# Shaping a minibinder against a cystatin-A-like protein

The binder covers a patch of cystatin-A-like protein from Cyprinidae where hydrophobic side chains on β-strands are bordered by loops mixing nonpolar and charged residues.

Target: MSNFGGWSDIKLFNPEVKRICFEVRPEIEKKIGTDFKIFIPVVYSSQLVAGKNYMFKVLVNVDGDGVCVHALIFQALPCDGGELIVTEIQYPKSVDDPLIPPEHLQK

Starting binder, 71 residues: DEESFEEAMENMRRTLREMIEKMREERENGEEEEEEEAFTREEQRQLRRILRRLFPDYGDEFERVLEELFA

The binder's first helix lies against target L12, K18 and I40. Its second covers target V42, L59, V62 and V95 and reaches the acidic D65 and D96. Nothing here is measured: every structure and outcome is a computed prediction.

Each trial alters the best design so far, called the reference.

## 1. L47->N + F55->L

L47->N + F55->L likely gives a poorer binder than the reference. Binder L47 rests against target V62, and binder F55 against target L12 and V42. The variant cannot be placed reliably, perhaps because a polar amide and a smaller side chain cover these hydrophobic spots less well.

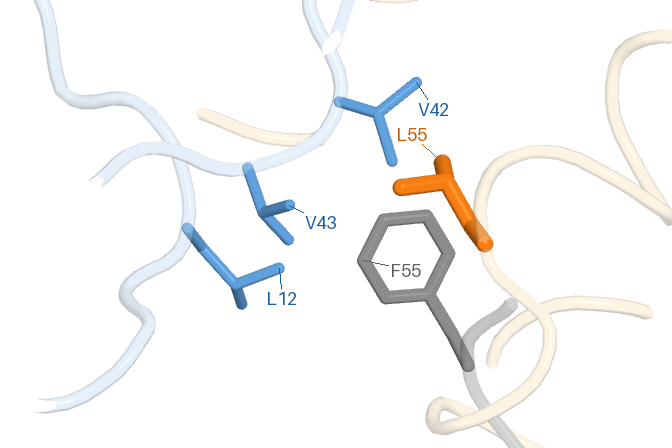
F55->L beside target L12, V42 and V43, with the old side chain gray, the new one orange and target residues blue. Throughout, dashed lines are the polar contacts of just the one model drawn; the text counts only contacts that most of the models share.

## 2. I50->Y

If I50->Y is tested, it is expected to come out behind the reference. In helix 2, I50 nestles among target L59, V62, D65 and G66. Tyrosine leaves the binding position uncertain, suggesting that its ring is too bulky here.

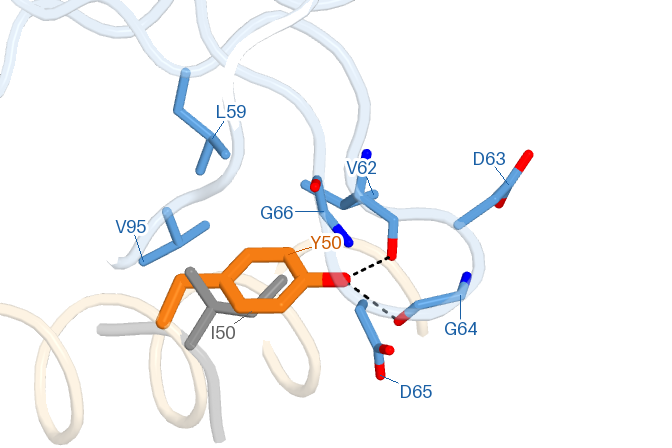
I50->Y among target L59, V62, D65 and G66.

## 3. E18->L + Q46->E + L54->Y

With E18->L + Q46->E + L54->Y, predicted binding persists about unchanged, and the reference stays. The binder sits differently. Its residue 18 trades a salt bridge with target K18 for a glancing contact with P15. Binder E46 keeps target V62 and adds L59, G66 and V95, but nears the like-charged D65. Binder Y54 leaves target V42 and V95 for I10, V43 and a hydrogen bond to the L99 backbone. Gains and losses may cancel.

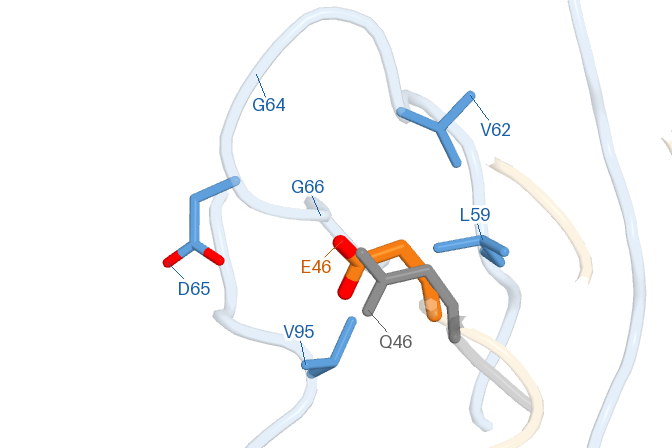
Q46->E near target L59, V62, D65 and V95.

## 4. R49->H + R53->W

The R49->H + R53->W variant's predicted affinity decreases. These helix 2 arginines form salt bridges with target D65 and D96, respectively, and hydrogen-bond to the target backbone. No dependable arrangement emerges without them, plausibly because neither replacement offers their reach and steady positive charge.

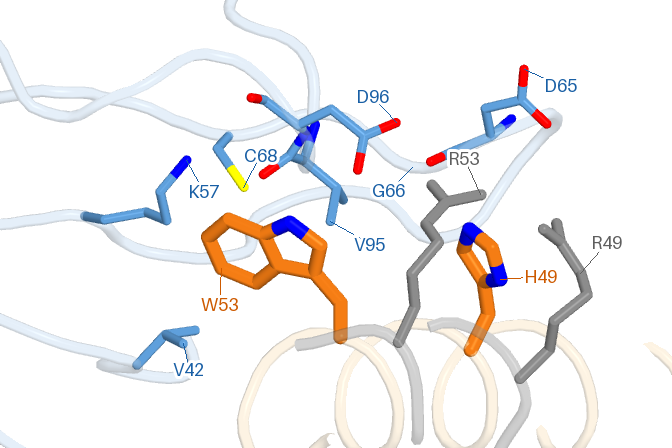
R49->H + R53->W near target D65, V95 and D96.

## 5. L16->K + F55->V

Put simply, L16->K + F55->V is predicted to make the binder stick less tightly. Binder L16 touches target I40, while binder F55 covers target L12 and V42. The variant's placement is unclear. Either a charge against nonpolar surface or the loss of the ring could be responsible.

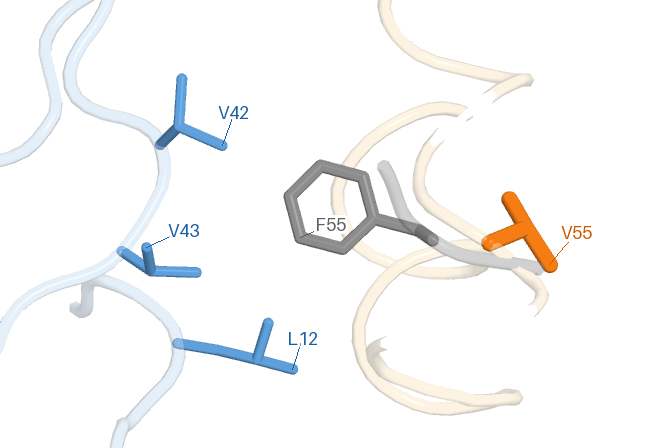
F55->V beside target L12, V42 and V43.

## 6. E3->Q

Predicted binding after E3->Q is tentatively improved, and this variant becomes the reference. The change removes a negative charge from the binder's N-terminal loop. Neither side chain holds a lasting target contact in this comparison, so contacts do not explain the gain.

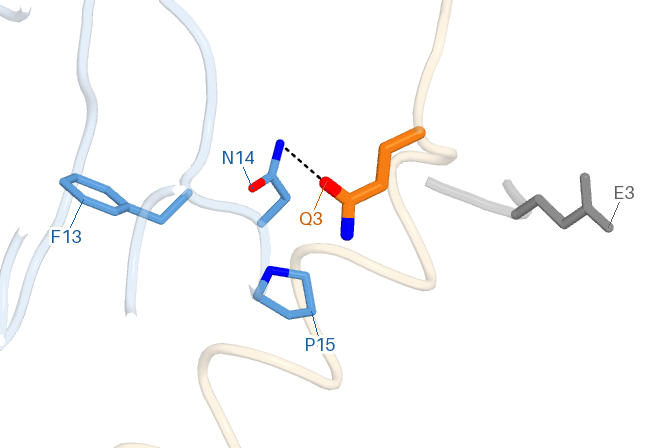
E3->Q with target F13, N14 and P15.

## 7. A8->Y + A38->Y

A8->Y + A38->Y likely gives a far poorer binder than the reference. A8 in helix 1 sits against target L12, and A38 in a binder loop grazes target K37. The variant finds no clear placement, possibly because one or both sites lack room for tyrosine.

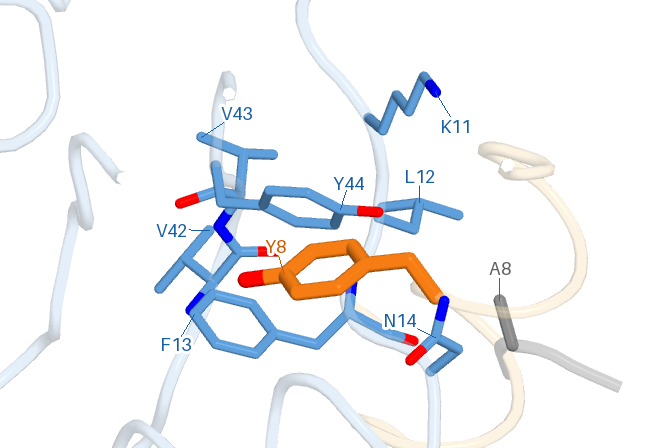
A8->Y near target K11, L12, F13 and V42.

## 8. N11->L + K22->Q + Y58->F

If N11->L + K22->Q + Y58->F is tested, it is expected to come out ahead of the reference, and all three changes carry forward. Binder residue 11 gives up hydrogen bonds to target F13 and K18 and lies along L12, F13 and N14. Binder K22 sits near the like-charged target R25, whereas Q22 meets target I38 and I40 and hydrogen-bonds to the target's F39 backbone. Binder F58 gains contact with target L12.

Added nonpolar coverage and relief of repulsion may outweigh a lost salt bridge between binder E43 and target K37, though no single change can be credited.

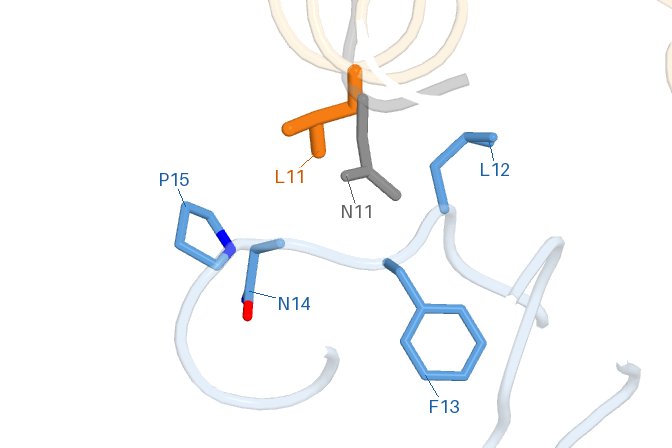
N11->L beside target L12, F13, N14 and P15.

## 9. D1->E + E18->F

With D1->E + E18->F, predicted binding deteriorates sharply. Binder D1 makes a backbone hydrogen bond to target K11, and binder E18 only brushes target F22 and I40. The variant has no trustworthy placement, so a disturbed terminus and a crowding ring both remain possible causes.

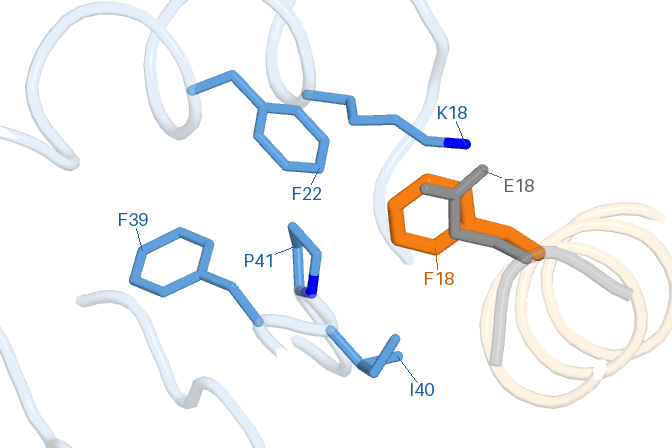
E18->F near target K18, F22 and I40.

## 10. Q3->M + Q46->H

The Q3->M + Q46->H variant's computed affinity decreases. In the current reference, binder Q3 touches target K11 and L12 and hydrogen-bonds to the L12 backbone. Methionine loses these contacts, and binder L11 loses target F13. Binder H46 preserves hydrogen bonds to the backbone of target V62 and G64, which points toward position 3 without proving it responsible.

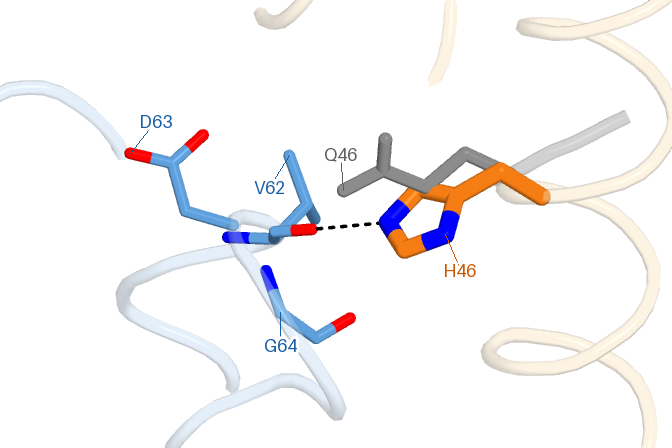
Q46->H beside target V62, D63 and G64.

## 11. G30->R

Put simply, G30->R is predicted to make the binder stick far less tightly. G30 in helix 1 has no persistent contact with the target, yet the variant cannot be positioned reliably. The contacts offer no explanation.

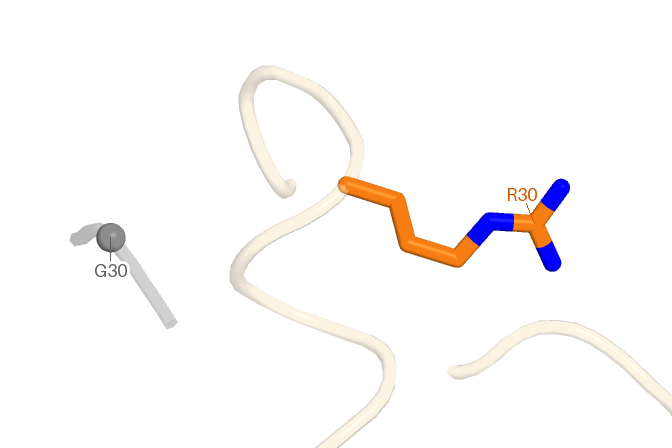
G30->R, with no target residue close enough to draw.

## 12. L54->F

Modelled binding after L54->F appears greatly reduced. In helix 2, L54 fits against target V42, L59 and V95. Phenylalanine exchanges target L59 for K57, and the neighbouring binder F55 loses target V42. The larger ring seems to disrupt how these two binder residues share the patch.

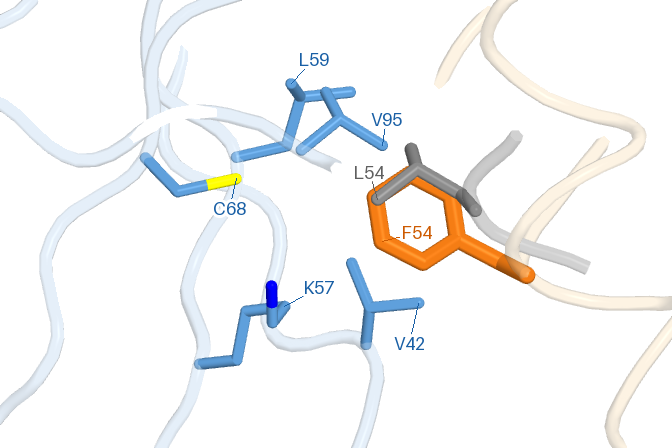
L54->F among target V42, K57, L59 and V95.

## 13. M19->L + G30->R

M19->L + G30->R likely gives a better binder, and the pair enters the reference. Binder L19 keeps target I40 and adds L59, while binder E18 settles against target I40. Binder R30 remains out of steady contact. Since G30->R alone fares badly on the same reference, the gain appears to depend on leucine, whose branched shape may suit these strand residues.

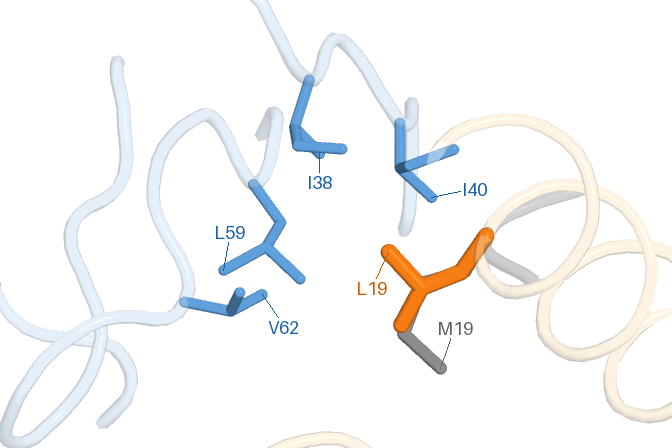
M19->L among target I38, I40, L59 and V62.

## 14. T15->A + I50->F

If T15->A + I50->F is tested, it is expected to fall far behind the reference. Binder T15 skims target I40 and P41, and binder I50 meets target V62, D65 and G66. The new arrangement is unresolved. Crowding by a ring at position 50 would agree with trial 2, although the alanine may contribute.

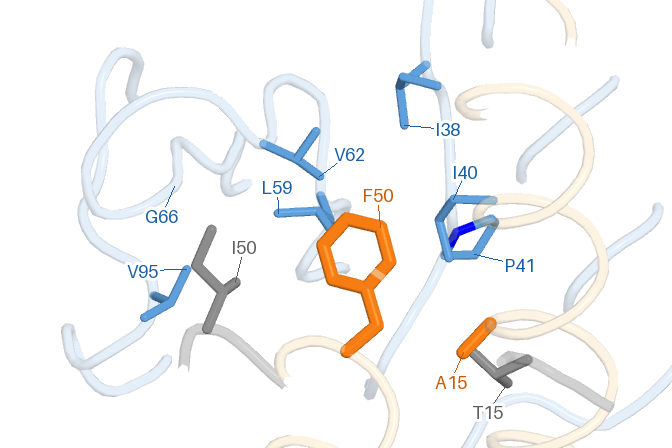
T15->A + I50->F near target I40, P41, V62 and G66.

## 15. N29->E

With N29->E, predicted binding deteriorates markedly. N29 in helix 1 does not consistently touch the target, and the variant has no well-defined position. The change adds negative charge, but no contact accounts for the loss.

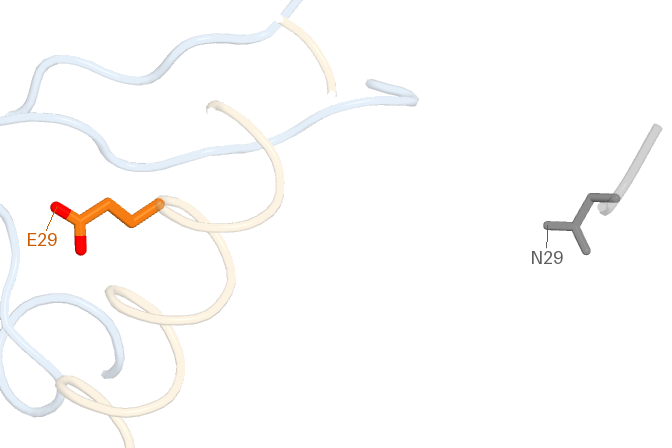
N29->E, with no target residue near enough to show.

## 16. L19->Y + M23->D

The L19->Y + M23->D variant's predicted affinity decreases steeply. Binder L19 covers target I40 and L59, and binder M23 covers target V62. No convincing complex forms in the prediction. Tyrosine may crowd this nonpolar surface, and burying an aspartate there would probably be costly.

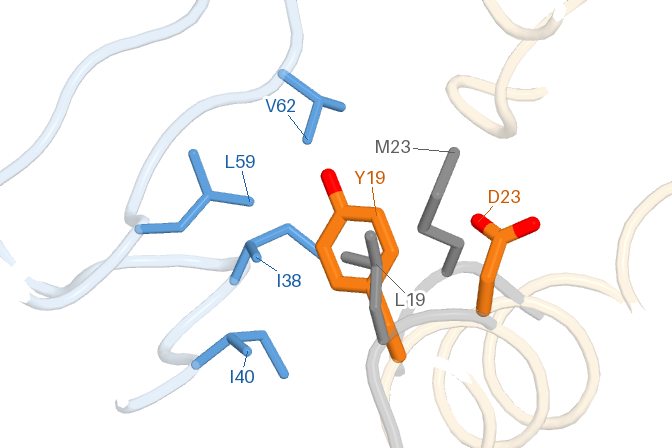
L19->Y + M23->D near target I38, I40, L59 and V62.

## 17. Q46->H + F62->L

Put simply, Q46->H + F62->L is predicted to make the binder stick more tightly, and both changes are kept. Binder H46 retains hydrogen bonds to the backbone of target V62 and G64 and also leans on G64, while binder I50 loses target G66. Binder residue 62, in helix 3, has no regular target contact before or after. Q46->H also occurs in the poorer variant of trial 10, so neither change can take sole credit.

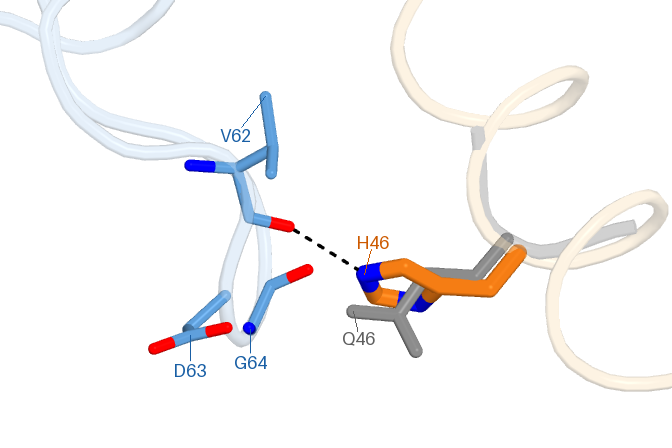
Q46->H beside target V62, D63 and G64.

## What this target wants from a binder

The best design comes from trial 17: DEQSFEEAMELMRRTLRELIEQMREERENREEEEEEEAFTREEQRHLRRILRRLFPDFGDELERVLEELFA

It carries E3->Q + N11->L + M19->L + K22->Q + G30->R + Q46->H + Y58->F + F62->L. Its interface is modelled with confidence, and it is predicted to bind far better than the starting design.

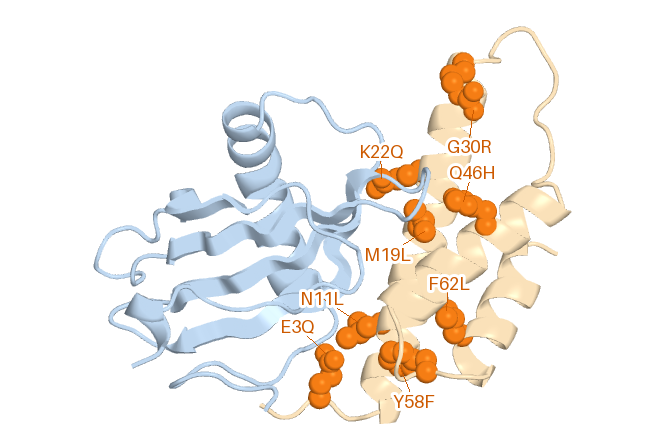
The final complex, with the target pale blue, the binder pale orange and side chains that differ from the start as orange spheres.

The predictions favor a hydrophobic center of moderately sized side chains. Binder L19, M23, L47, I50 and L54 together cover target I40, V42, L59, V62 and V95. Aromatic rings find their place at binder F55 and F58, which join binder L11 and M12 around target L12.

At the rim, they favor polar groups that engage the target backbone: binder Q3 with target L12, Q22 with target F39, and H46 with target V62 and G64. Binder R49 and R53 supply long, positive side chains for target D65 and D96.

The predictions argue against aromatic rings at binder positions 50 and 54. Less certainly, since those changes come in pairs, they disfavor polar or charged residues at binder positions 16, 23 and 47, extra bulk at 8 and 19, a smaller residue at 55, and loss of the two arginines. They also warn against treating positions outside the interface, such as binder 29 and 30, as free to vary.